# Editing a nanobody against a Cryptosporangium anti-anti-sigma factor

A lone tryptophan stood out among the aliphatic side chains and arginines of this site on the target, an anti-anti-sigma factor from Cryptosporangium. Nothing was measured: all structures and effects on binding were computed.

Target sequence: MDDVSAAAVTGPVQWVRSDQLLLVWVRGAVDPAQADLLEQVVEVAAPDDRIVLDLTAVTFFGSAGLKFLATLGRRVDRPVVISGLPDFVRTVLVRTGMHALVSLPTR

Starting nanobody: EVQLVESGGGLVQPGGSLRLSCAASGGTASIDIRGWFRQAPGKEREFVAAIDVDDGNKAYADSVKGRFTISADNSKNTAYLQMNSLKPEDTAVYYCAKIEYDSRWDWGQGTLVTVSS

In silico complex, binder last:
């Protein structure tokens, strides 16, 4: 399910990329079961992309999520913008120091 | 505080065109990404199009590629969605949205587009 418009209505990891703008939505549990889908996002990302990552609908965020953010952050020159962030995910990112690698929303 | 006001919705026949506008009030940050989303009755809100205002890069959902065009006019702090070749499946409430650096999507109130013969 790598088709952008179909992924927007189905599937736990959806993304749209055109030009140098990559929008990503992640839903549900971010765990090893999602690793292949997250790797697809890392593979399509290019160094000069603006990446917007929406985690609003995430219900669990473990080490697979942390690895994804770290890998993605290293891939791109501009900070990954996180545009939706549940409180529990924010807590995990702050406790692990990942907030230094991405741009977190202030609200 | 960013406020977004959509306009341009209405009733149109299949094959027709509409142009939606989204005026923003509030300052421009170092990141300014505008988007359009839509929600049909009984369905989840879905992505339609986005533009990074700073560099003009655009993204479209596959369902609207080739038919819809997003654009922005920085001098008017306004984003536009030109919708051509409209289909009944495009019927929805259309929401404009905006991201600034360190901000979540801010949403407008929505404008209804009905495509019906």
């Amino acid at each position: 399910m790598d088709d952008v418009s179909a992924a927007a209505v189905t599937g736990p990891v959806q993304w749209v990329r055109s030009d140098q703008l990559l929008l990503v939505w992640v839903r549900g549990a971010v765990d090893p079961a999602q690793a292949d889908l997250l790797e697809q996002v890392v593979e399509v990302a290019a160094p000069d992309d603006r990446i917007v990552l929406d985690l609003t609908a995430v219900t669990f965020f473990g080490s697979a999520g942390l690895k994804f953010l770290a890998t993605l952050g290293r891939r791109v020159d501009r900070p990954v913008v996180i545009s939706g962030l549940p409180d529990f995910v924010r807590t995990v990112l702050v406790r692990t120091g990942m907030h230094a690698l991405v741009s977190l929303p202030t609200r | 505080e960013v406020q977004l006001v959509e306009s341009g919705g209405g009733l149109v026949q299949p094959g027709g065109s509409l142009r939606l506008s989204c005026a923003a009030s509030g300052g421009t940050a170092s990141i300014d990404i505008r988007g359009w989303f839509r929600q049909a009755p009984g369905k989840e809100r879905e992505f339609v199009a986005a533009i990074d205002v700073d560099d003009g890069n655009k993204a479209y959902a596959d369902s609207v590629k080739g038919r819809f065009t997003i654009s922005a006019d920085n001098s008017k702090n306004t984003a536009y969605l030109q919708m051509n070749s409209l289909k009944p499946e495009d019927t929805a409430v259309y929401y404009c949205a905006k991201i600034e650096y360190d901000s979540r999507w801010d949403w407008g109130q929505g404008t209804l587009v009905t495509v019906s013969s």

In the starting complex, the binder's framework residues Phe37 and Phe47 lay against that tryptophan, Trp25, while its Glu44 paired with target Arg27. CDR1 rested on target Arg50, CDR2 met Asp19, Gln20, Leu21 and Arg78, and CDR3 reached Ser83 and the target's C-terminal tail. Each design was built on the best one so far, called the baseline, and compared with it.

## I33V

With I33V, the binder's predicted hold on the target loosened. Ile33 in CDR1 had leaned on target Arg50, whereas valine, one carbon smaller, found no steady partner. Binder Lys58 gained a backbone hydrogen bond to target Ser18, but CDR3 residues Arg104 and Asp106 both lost their links to target Arg107. The edit was dropped.

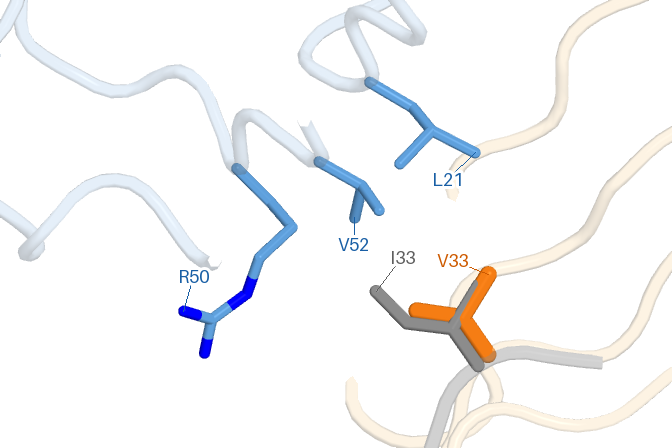
I33V beside target Leu21, Arg50 and Val52, with the old side chain in gray, the new one in orange and target residues in blue. Throughout, dashed lines are the polar contacts of just the one model drawn; the text follows the consensus of the predictions, so the two can differ.

## A59L

A59L left the nanobody a weaker binder in the prediction. Ala59 in CDR2 had touched target Leu21, and leucine extended that contact to Val16, Arg17, Ser18 and Leu23. Elsewhere, binder Arg104 lost its hydrogen bond to the target Arg107 backbone. Leucine may have been too bulky for this largely nonpolar patch, though the contacts alone did not establish that. Alanine stayed.

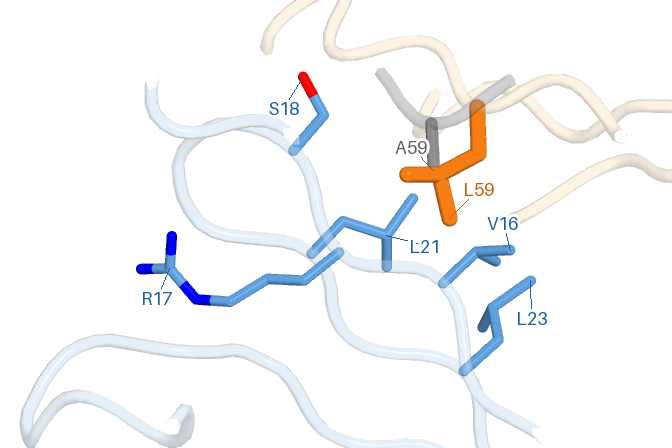
A59L with target Val16, Arg17, Ser18, Leu21 and Leu23.

## N57T+I99V

For the N57T+I99V variant, computed binding was far weaker than the baseline's. Binder Asn57 had rested against target Asp19 and Gln20, hydrogen-bonding to the latter, and Ile99 in CDR3 had covered target Ser83. The variant could not be placed reliably, so neither edit could be blamed individually, and the pair was discarded.

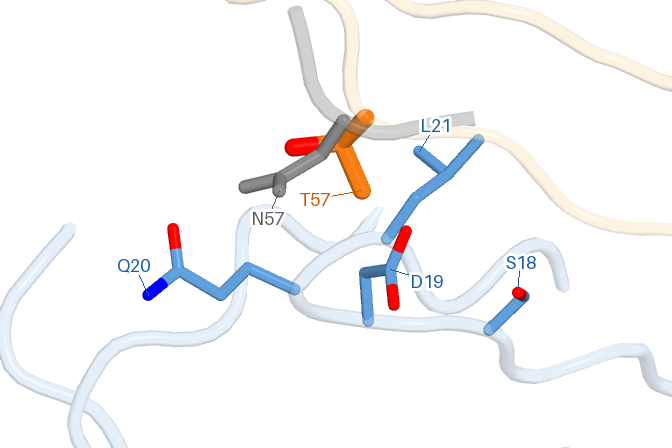
N57T near target Ser18, Asp19, Gln20 and Leu21.

## D55Y+K58V

With D55Y+K58V, the modelled grip slackened. In CDR2, Asp55 had formed a salt bridge with target Arg78, while the neutral tyrosine merely lay against it. The backbone hydrogen bond at binder position 58 moved from target Asp19 to Ser18, and binder Arg104 and Asp106 let go of target Arg107. Losing charge pairs was a plausible cost, although the edits were not separated. Neither was kept.

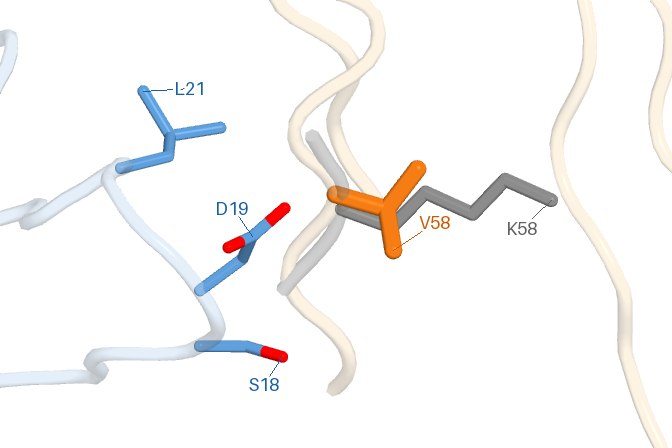
K58V alongside target Ser18, Asp19 and Leu21.

## D102R

D102R made the nanobody a stronger predicted binder. Asp102 in CDR3 had hydrogen-bonded to target Ser103 and Thr106. Arginine preserved the packing and backbone-to-backbone bond with Thr106, and engaged Ser103 through a backbone hydrogen bond. Binder Ala50 and Trp105 gained contacts with target Leu23 and Ser83, respectively, while binder Arg104 lost its bond to target Arg107.

No new salt bridge appeared, so the benefit may have come from how the binder settled. This design became the baseline.

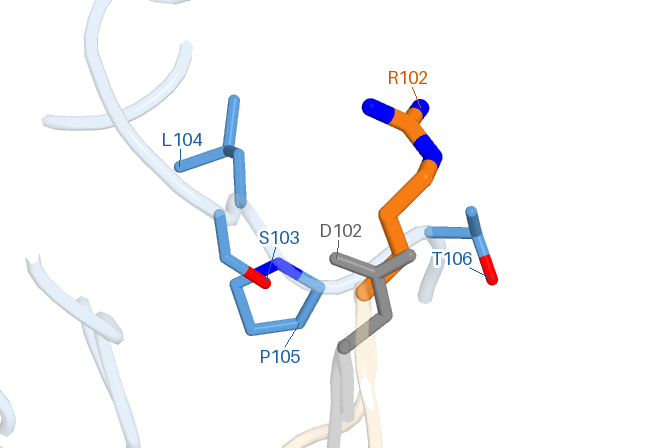
D102R against target Ser103, Leu104, Pro105 and Thr106.

## D52E+I99F

The D52E+I99F variant was predicted to bind more weakly than the new baseline. Asp52 in CDR2 had formed salt bridges with target Arg50 and Arg78, but the longer glutamate kept only Arg50. At binder position 99, phenylalanine spread from target Val52 onto Val81 and Ser83.

Despite added backbone bonds, binder Ile33 and Ala50 lost their packing and Asn57 its hydrogen bond to target Gln20. The larger side chains may have displaced their neighbours, and both were rejected.

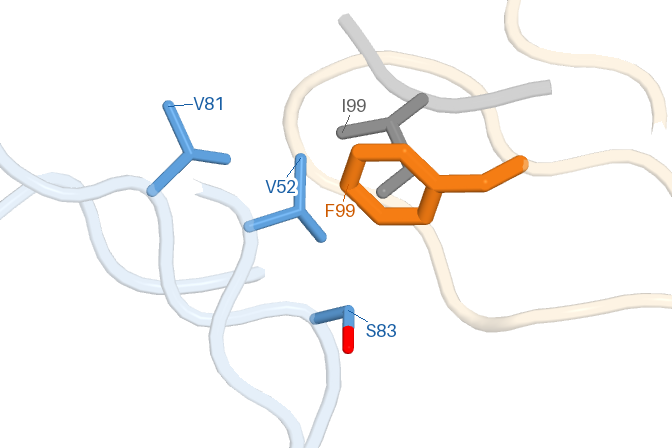
I99F with target Val52, Val81 and Ser83.

## N57Y+R102H

With N57Y+R102H, the expected hold loosened sharply. Binder Asn57 had been hydrogen-bonded to target Gln20, and binder Arg102 to the target's tail. Placing rings at both anchors gave no trustworthy complex, leaving the cause unresolved. The baseline stood.

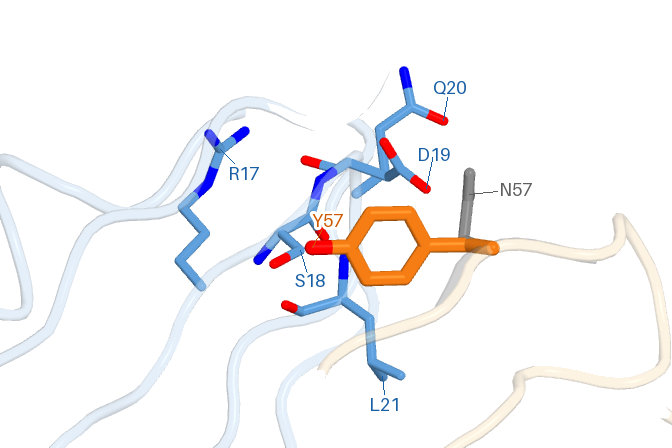
N57Y laid onto the earlier design's pose, near target Asp19, Gln20 and Leu21.

## K58R

K58R left the nanobody about as good a binder by prediction. Lysine and arginine made the same backbone hydrogen bond to target Asp19, an interaction that probably depended little on the side chain. Lysine was retained.

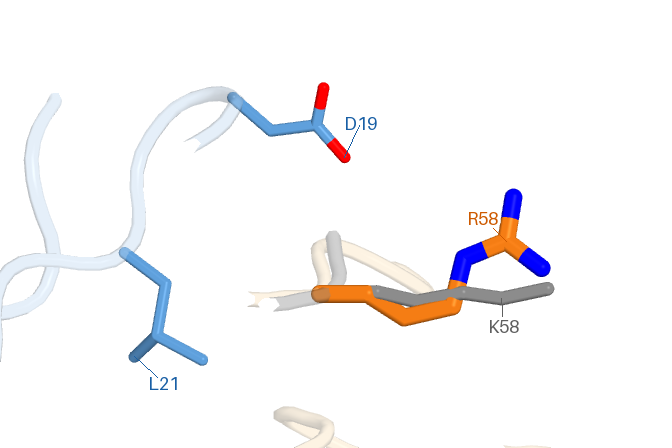
K58R beside target Asp19 and Leu21.

## I33V+N57S

For I33V+N57S, modelled binding was stronger than the baseline's. This time binder Val33 maintained the contact with target Arg50. Binder Ser57 still lay against target Asp19 and Gln20, now hydrogen-bonding to the Gln20 backbone, and binder Lys58 added a backbone bond to target Ser18.

Because I33V alone had fared worse, the small polar serine may have helped by letting CDR2 sit closer. That earlier design lacked D102R, however, so the credit remained uncertain. Both edits were carried forward.

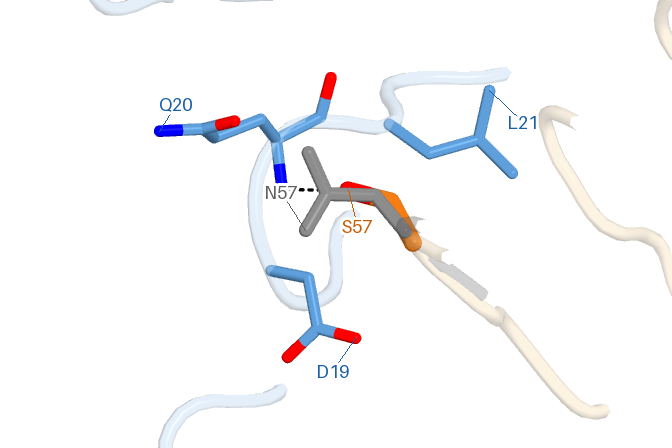
N57S with target Asp19, Gln20 and Leu21.

## S103W+W105V

With S103W+W105V, the computed hold became far looser. Binder Ser103 had only grazed target Ile82, Ser83 and Pro105, but binder Trp105 had covered target Val52 and Ser83 and hydrogen-bonded to the latter. No dependable pose emerged. Either removing that broad ring or crowding in another nearby could have been responsible, and neither edit was kept.

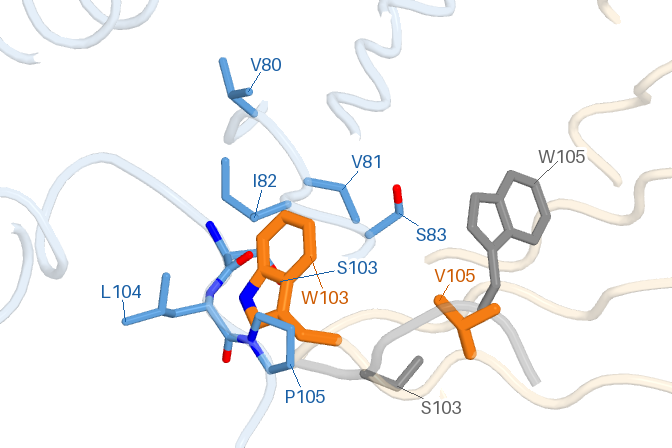
S103W+W105V laid onto the earlier design's pose, near target Val81, Ile82, Ser83 and Pro105.

## A59V

A59V yielded a stronger binder in the model. Binder Ala59 had only brushed the surface, whereas valine sat against target Val16, Arg17, Ser18, Leu21 and Leu23. Binder Asp52 also gained contact with target Leu21.

Leucine had reached the same residues on an earlier baseline and fared worse, suggesting that this patch suited a compact hydrophobic group. Valine joined the baseline.

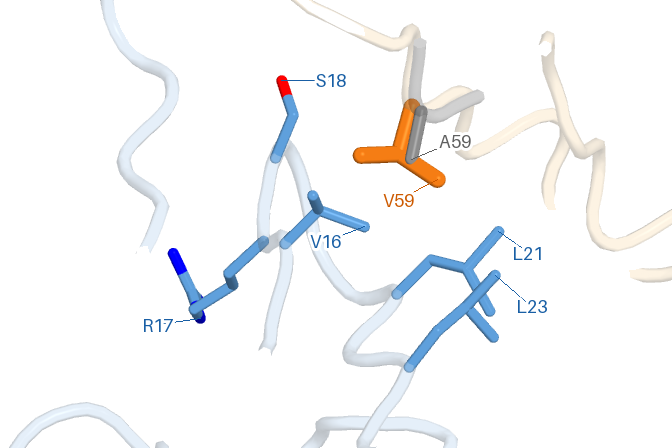
A59V among target Val16, Arg17, Ser18, Leu21 and Leu23.

## R102I+R104I

Predicted binding of the R102I+R104I variant fell far below the baseline's. Binder Arg102 had bonded to target Ser103 and Thr106, while binder Arg104 had rested on target Pro105, near the like-charged Arg90. The variant had no reliable pose. Two branched, nonpolar residues may have suited this loop poorly, outweighing any relief of repulsion. Both arginines stayed.

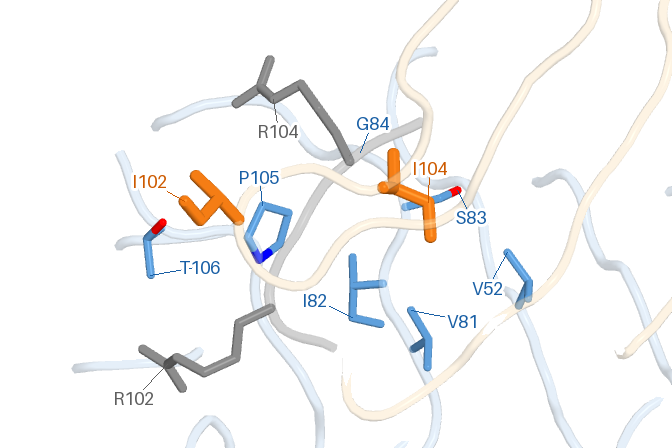
R102I+R104I laid onto the earlier design's pose, near target Ser83, Pro105 and Thr106.

## I31Y+D52W

With I31Y+D52W, the modelled grip weakened greatly. Binder Ile31 had contacted target Arg50 and Val81, and binder Asp52 had touched target Leu21 and paired with Arg78. Added bulk and a lost negative charge were both plausible causes, but there was no credible complex to distinguish them. The pair was dropped.

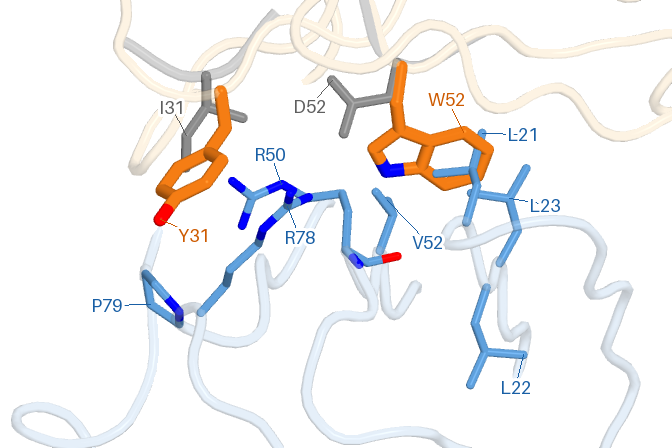
I31Y+D52W laid onto the earlier design's pose, near target Leu21, Arg50 and Arg78.

## R104K

R104K left predicted binding about unchanged. Lysine kept the contact with target Pro105 and no longer sat close to target Arg90. Removing that like-charge approach brought no evident benefit, so arginine remained.

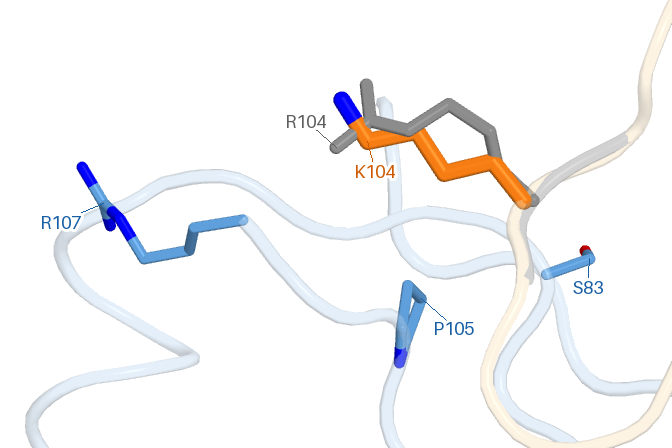
R104K beside target Ser83, Pro105 and Arg107.

## S103K+R104L

The S103K+R104L variant was computed to bind far more weakly than the baseline. The edits put a long, charged side chain at the binder's lightly engaged position 103 and removed the charge from its neighbour on target Pro105. No convincing pose was found. Together with the isoleucine and lysine variants, this hinted that position 104 preferred a long, positive residue, although neither nonpolar replacement was tried alone. The baseline was unchanged.

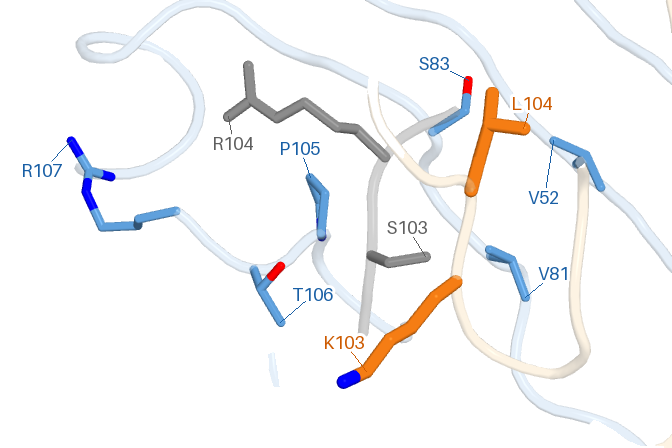
S103K+R104L near target Ser83, Pro105, Thr106 and Arg107.

## K58T+I99V

With K58T+I99V, the predicted hold tightened. Binder Thr58 preserved the backbone bond to target Asp19. Binder Val99 kept target Val52 and Ser83 but gave up Val81, and binder Val33 gained contact with Val52.

A smaller residue at 99 may have made room for CDR1, though threonine's share was unknown. I99V had fared badly alongside N57T on the starting design, so its context probably mattered. Both edits were kept.

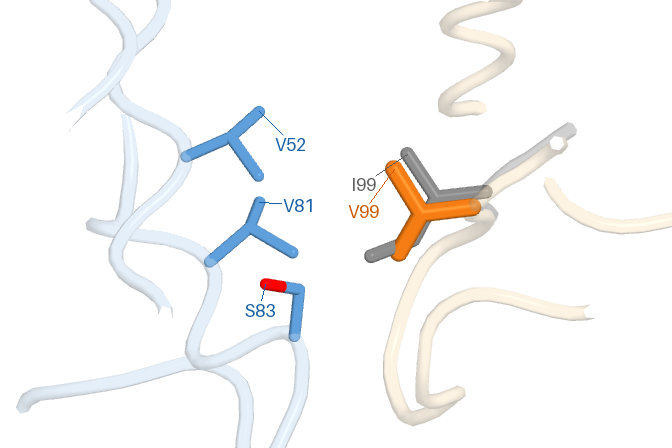
I99V with target Val52, Val81 and Ser83.

## I33V+N57S+K58T+A59V+I99V+D102R

The best design combined these six edits. It had a confidently modelled interface and was predicted to bind far better than the starting nanobody.

Final sequence: EVQLVESGGGLVQPGGSLRLSCAASGGTASIDVRGWFRQAPGKEREFVAAIDVDDGSTVYADSVKGRFTISADNSKNTAYLQMNSLKPEDTAVYYCAKVEYRSRWDWGQGTLVTVSS

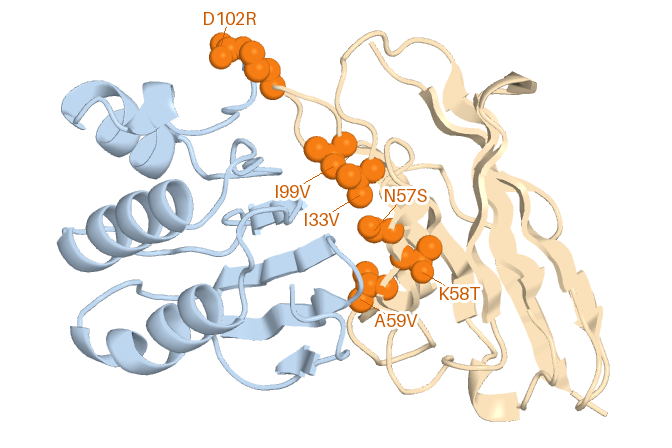
The whole final complex, with the target in pale blue, the binder in pale orange and side chains that differ from the start as orange spheres.

## What the target wants from a binder

The predictions favored compact side chains over the target's strands: valine at binder position 59 against target Val16 and Leu21, and valines at 33 and 99, each accepted within a pair, around target Val52. Binder Phe37 and Phe47, never edited, covered target Trp25, while binder Trp105 covered target Val52 and Ser83.

Around that core, the favored design offered Asp52 and Asp55 to the target's Arg50 and Arg78 patch, and a small polar Ser57 to target Gln20. Binder Thr58 and Arg102 supplied backbone bonds to target Asp19 and the tail, respectively, and arginine or lysine served equally at binder position 104.

The predictions disfavored leucine at binder position 59, along with paired edits that introduced aromatic rings, replaced those aspartates or Trp105, or made position 104 nonpolar. Touching more of the target was not enough by itself to improve predicted binding.